# Reshaping a nanobody against the ribonuclease P protein

The target is the ribonuclease P protein component from Eubacteriales: MANFFSLKKNSEYRNVYRNGKSAANRYLVLYMFPNKGNGRRFGFSISKKVGKAVCRNRLRRILKEICRLNLDRFPDGQDYIFIVRQPSCDQDYHQLEKHLWHVFEKLNPQERL

The starting nanobody, numbered sequentially rather than by an antibody scheme, is: EVQLVESGGGLVQPGGSLTLSCAASGFDLSHYRAAWYRQAPGKKRELVAGITLEGDASYDDSVKGRFTISRDNAKNSVYLQMNSLRAEDTAVYYCARLIYRNRRYIPNVWGQGTLVTVSS

A model of the two together, with the target as the first chain:
């Protein structure tokens, strides 16, 4: 089974922000950058501007669960950072899942067919 | 259980029309790109049409202008409207769920297929 890992260090986040490719929709920003290790590493950035602590903790939990349950859809050997935008506090699990895949596809386009 | 089930195939005359349906169960199809493929007797399975999460459609040149792919996320379904059918369109048609792998969107779940026969 693929392993779920978290980004831990501030330097790891800064590396992805500085060097990674990114895309955004109304709800989320996604950064991706190749890592030197094996596996998929995930970071979640949710500023106080997004909402109160209960909202931010809920959003983090939901997004982490979506990523954990769908590891096979994320390219191996990559660092991923999701930045959560203000409209996300009103969104449920299903809606956030849709927004996550939308921003993922925006960052990982393919020519039609 | 994750499943795609195609329906709507049958026998039709050249110039006729058919609508194929693909119903997904066990997962939410609105989170995936989807596609229709077809396999004629003795040939490889080939991509016919694809559709993104946002509903943007793409077509093989051989069907462009004649076939229309669409999705109805409320019904967890994808459709293929086939118009101006030709004998060359005779094939088993397969619905597929696509995932991103190796910089491409490729099938990872297939339906069982539905036979379309175009014959005078």

All structures and outcomes here come from comparing computer predictions of the complex, not from measurements.

## The loops facing the target's helices and tail

What do H31R in the binder's CDR1 and Y100M in its CDR3 do? They are expected to hurt badly. Originally, H31 lies against target E97, K98 and W101, and Y100 against target P75, F104 and N108. With flexible chains replacing both rings, the nanobody cannot be placed reliably.

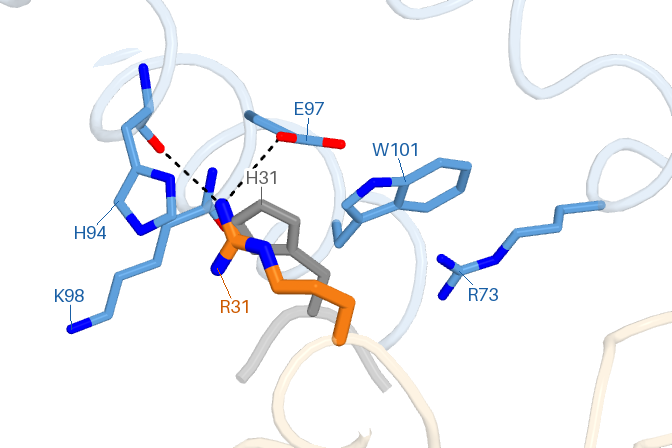
H31R beside target R73, H94, E97, K98 and W101, with the old side chain gray, the new one orange and the target's residues blue. Throughout, dashed lines are the polar contacts of just the one model drawn; only those that persist from model to model count as bonds in the text.

How do the CDR2 replacements L53S and S58E fare? The mutant is a far poorer predicted binder, with no dependable orientation. Serine probably covers target W101 and E105 less well than L53, while glutamate brings a charge beside the target's nonpolar L113.

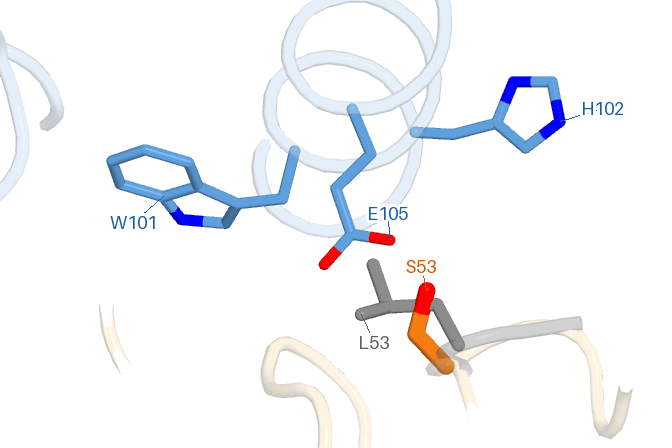
L53S, overlaid on the earlier pose, with target W101, H102 and E105.

What about A57T in CDR2 with Y100W? This pair is expected to hurt greatly, and its placement is uncertain. A57 has no steady target contact, so suspicion falls on the larger ring beside target P75 and F104, though neither replacement is tested alone.

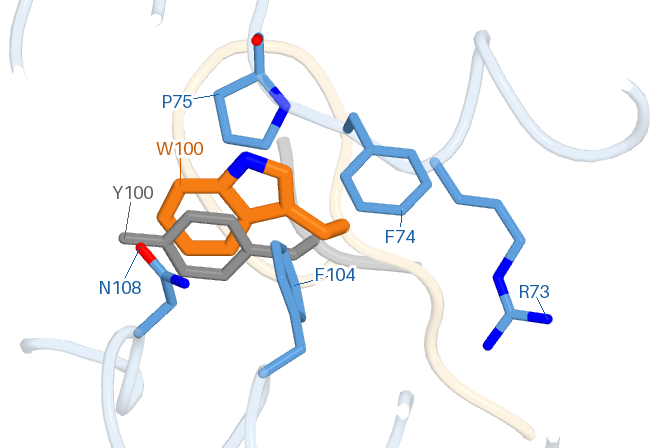
Y100W among target R73, F74, P75, F104 and N108.

What comes of D28Y in CDR1 with S58R? The result is a far better predicted binder and becomes the incumbent, the design to beat. Y28 rests against target H94, where aspartate made a hydrogen bond. The long R58 keeps serine's contact with target L113 and adds a hydrogen bond to the target's E111 backbone. Elsewhere, binder H31 gains contact with target H94, and binder R101 forms a salt bridge with target D72. Either replacement, or both, could be responsible.

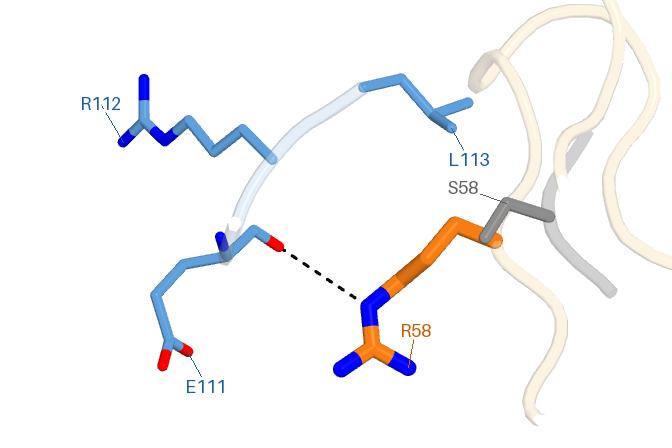
S58R beside target E111, R112 and L113.

How does the incumbent respond to E54D in CDR2, R58A and Y100K? It becomes a much poorer predicted binder, without a trustworthy model. Aspartate may fall short of E54's hydrogen bond to target H102, alanine cannot reach the target's E111 backbone, and lysine puts a charge near target P75 and F104.

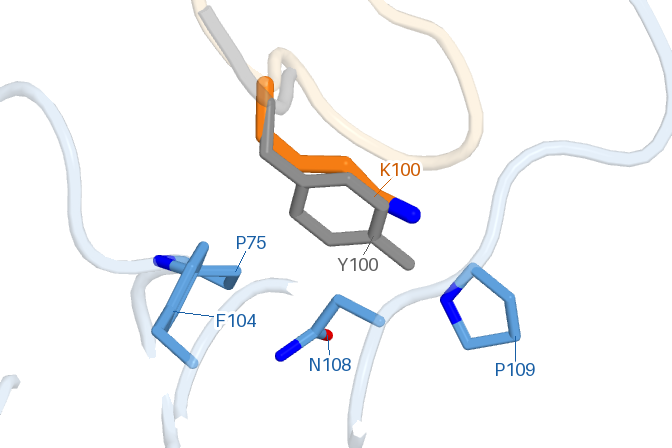
Y100K with target P75, F104, N108 and P109.

What if Y28I joins I99V and R101L in CDR3? They are expected to hurt severely, and no reliable complex emerges. Leucine cannot form the salt bridge to target D72, the ring against target H94 is gone, and valine offers target R73 less surface.

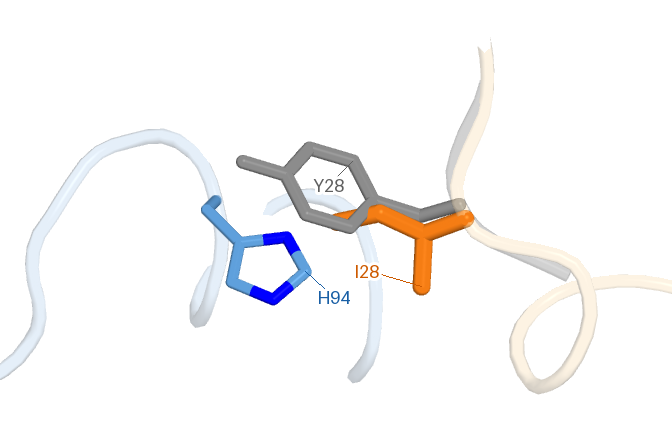
Y28I, overlaid on the earlier pose, beside target H94.

## The rings and charges around target H94 and E105

Do R58K and the CDR3 replacement Y105N help or hurt? They are expected to hurt a great deal, leaving the binding mode unresolved. Y105 lies along target Q110 and hydrogen-bonds to the target's N108 backbone, which asparagine may be too short to do. Lysine keeps R58's charge but offers fewer hydrogen-bonding options.

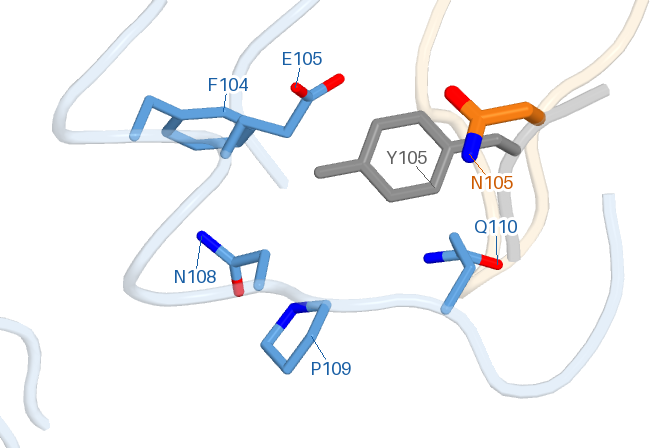
Y105N with target F104, E105, N108, P109 and Q110.

Where do Y28D, H31Y and Y100W lead? They give a far poorer predicted binder that cannot be confidently positioned. In the incumbent, H31 hydrogen-bonds to target H94 and nestles among target E97, K98 and W101. Tyrosine may be too large there, although the other replacements could also matter.

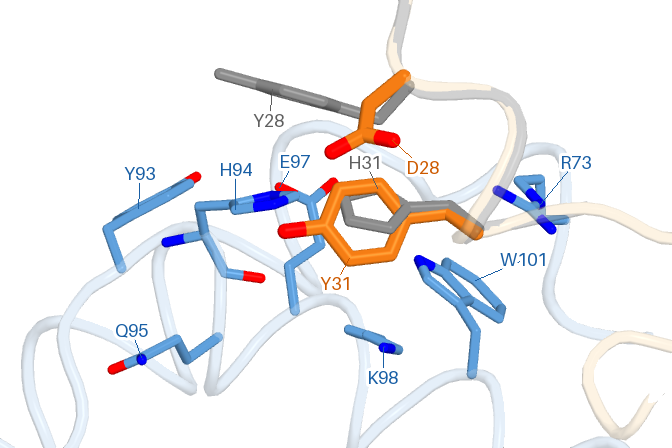
H31Y and Y28D, overlaid on the earlier pose, near target R73, H94, E97, K98 and W101.

What happens with Y28D, R58S and Y105W? The combination is expected to hurt heavily, and its placement is doubtful. It amounts to the starting design plus Y105W, giving up the ring on target H94 and the bond to target E111. The drop therefore cannot be assigned to tryptophan alone.

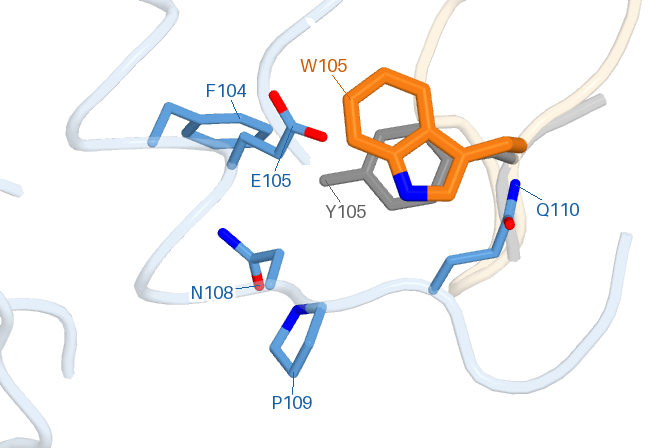
Y105W with target F104, E105, N108, P109 and Q110.

How about Y28D and R33S in CDR1, together with Y100I? This is a much poorer predicted binder, lacking a clear orientation. Serine cannot keep R33's salt bridge to target E105, and the rings that meet target H94 and F104 disappear at the same time.

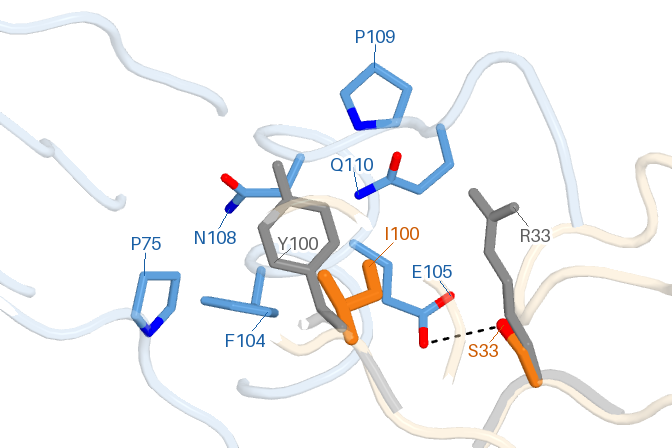
Y100I and R33S near target P75, F104, E105, N108 and Q110.

And Y28D with only R33S? These too are expected to hurt greatly, again without a credible complex. Keeping Y100 evidently does not offset the combined changes opposite target H94 and E105.

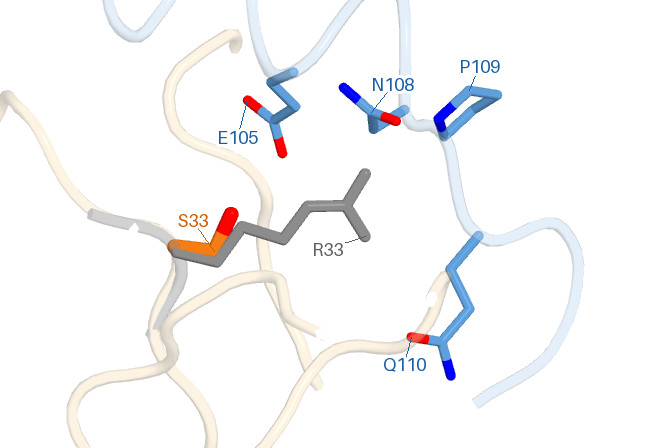
R33S, overlaid on the earlier pose, with target E105, N108, P109 and Q110.

What is the effect of H31Q and E54S? The mutant is a far poorer predicted binder whose position stays uncertain. Glutamine can hydrogen-bond but lacks the flat ring that meets target W101, and serine probably cannot reach target H102 as glutamate does.

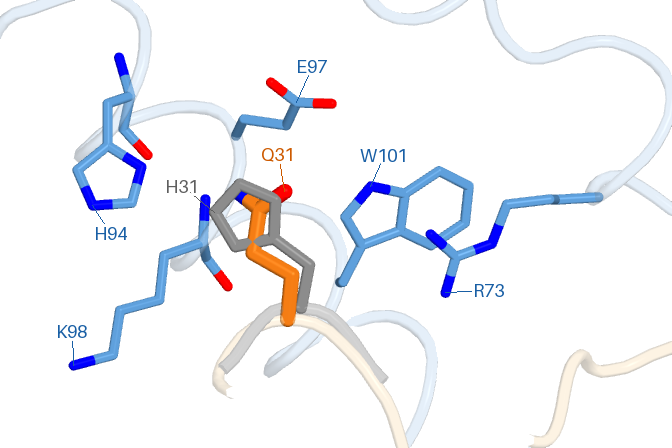
H31Q, overlaid on the earlier pose, among target R73, H94, E97, K98 and W101.

How do R58Q, Y100W and Y105W work together? They are expected to hurt, though the complex is still resolved. Q58 keeps arginine's contacts with target E111 and L113. W100 retains tyrosine's contacts and adds a hydrogen bond to target N108, so tryptophan can fit there. W105 leaves target Q110 to lie against target F104, E105 and N108. Meanwhile, binder I99 loses target R73, and binder R101 loses its salt bridge to target D72. The larger rings may shift CDR3 at their neighbours' expense.

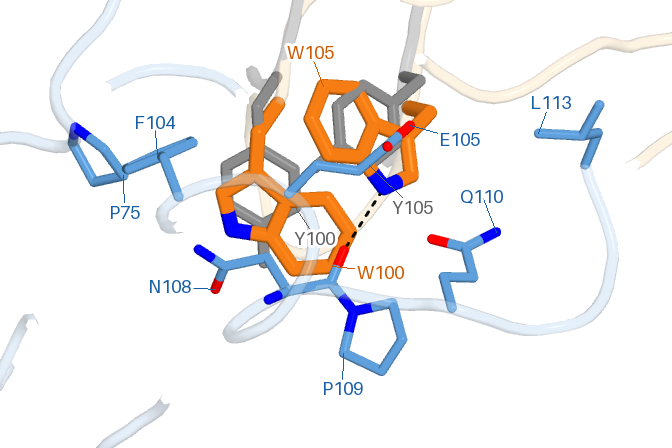
Y105W and Y100W near target P75, F104, E105, N108, Q110 and L113.

What follows from H31Y and its neighbour Y32K? A much poorer predicted binder results, with no convincing placement. Y32 both touches and hydrogen-bonds to target R73, which lysine could repel, and tyrosine may crowd the site H31 occupies.

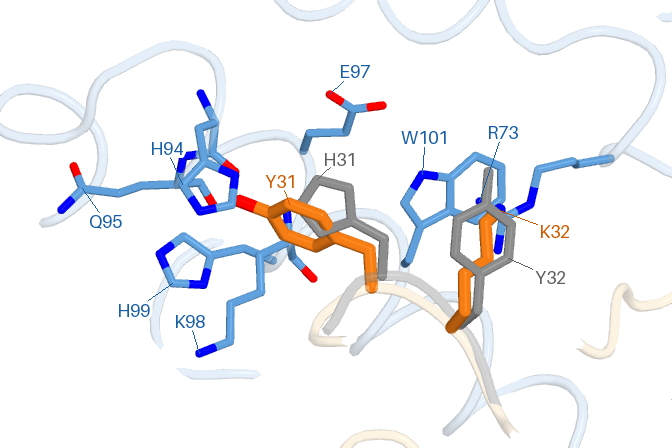
H31Y and Y32K, overlaid on the earlier pose, near target R73, H94, E97, K98 and W101.

## The rim and the helix around target H102

What do G55E in CDR2 and R103N and N108D in the binder's CDR3 bring? They make a better predicted binder, which becomes the incumbent. None of these positions steadily touches the target before or after, so the contacts do not explain the gain. All three make the nanobody more negative, which might suit a target rich in lysine and arginine.

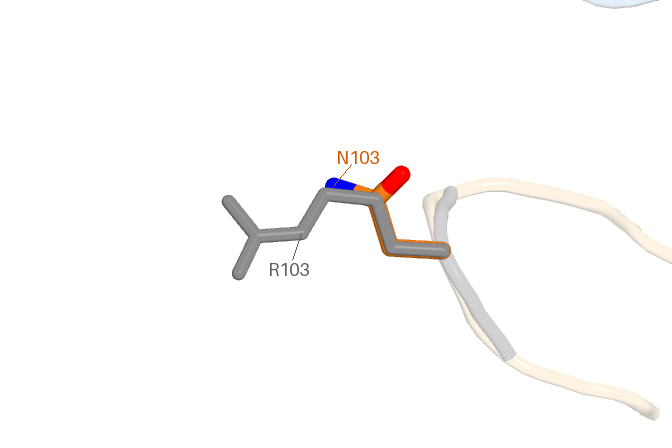
R103N, with no target residue close enough to be drawn.

How do R33S and Y100I fare in this incumbent? They are expected to help, and both are carried forward. S33 trades the salt bridge with target E105 for a hydrogen bond. I100 leaves target P75 and F104 for E105 and Q110, while still touching target N108. Binder R58 adds a bond to the target's Q110 backbone, and binder Y105 bonds to target E105 and meets target L113. Binder Y32 loses its bond to target R73, and binder T52 and L53 each lose an interaction with target E105. The earlier mutant with this pair also carried Y28D and lacked the three charge replacements, so context appears to matter.

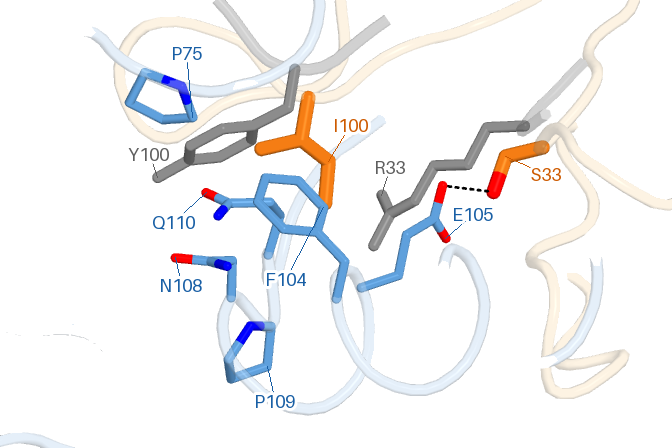
Y100I and R33S with target P75, F104, E105, N108, P109 and Q110.

What about L53Y, E54Q and R58E, all in CDR2? They are expected to hurt sharply, and the nanobody finds no reliable position. Tyrosine may crowd L53's site on target W101, H102 and E105, and glutamine removes the charge beside target H102. Glutamate cannot donate hydrogen bonds to the target's Q110 and E111 backbone as arginine does.

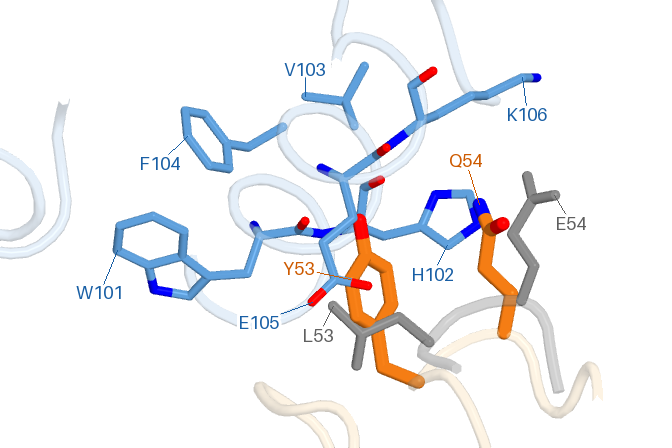
L53Y and E54Q, overlaid on the earlier pose, near target W101, H102, E105 and K106.

## The whole interface

The best design carries D28Y, R33S, G55E, S58R, Y100I, R103N and N108D. It is a far better predicted binder than the start, with a confidently modelled interface: EVQLVESGGGLVQPGGSLTLSCAASGFYLSHYSAAWYRQAPGKKRELVAGITLEEDARYDDSVKGRFTISRDNAKNSVYLQMNSLRAEDTAVYYCARLIIRNNRYIPDVWGQGTLVTVSS

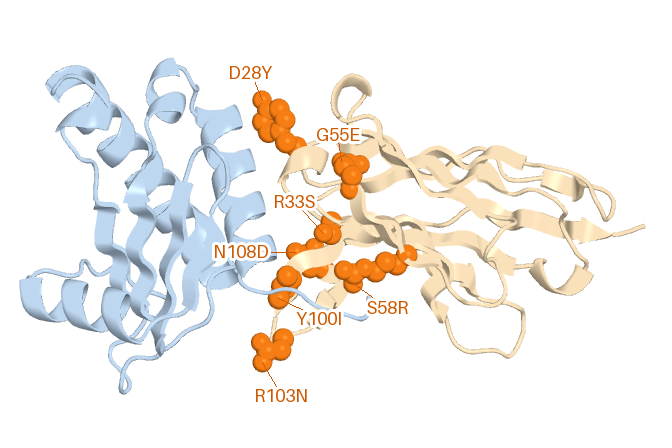
The final complex, with the target pale blue, the binder pale orange and side chains that differ from the start as orange spheres.

What does this target want from a binder? The predictions favor rings against the target's H94–W101 stretch, supplied by binder Y28 and H31. They also favor binder Y32 and I99 against target R73, a leucine at 53 on target W101, and a glutamate at 54 reaching target H102. The target's tail suits a long hydrogen-bond donor at binder position 58 and a tyrosine at 105. Around target E105, a small polar residue at 33 paired with isoleucine at 100 is favored, at least alongside Y28 and a more negative rim.

The predictions disfavor combinations that replace binder H31, L53 or E54, restore aspartate at 28, or put glutamate at 58. Because every mutant changes several residues at once, these preferences remain inferences.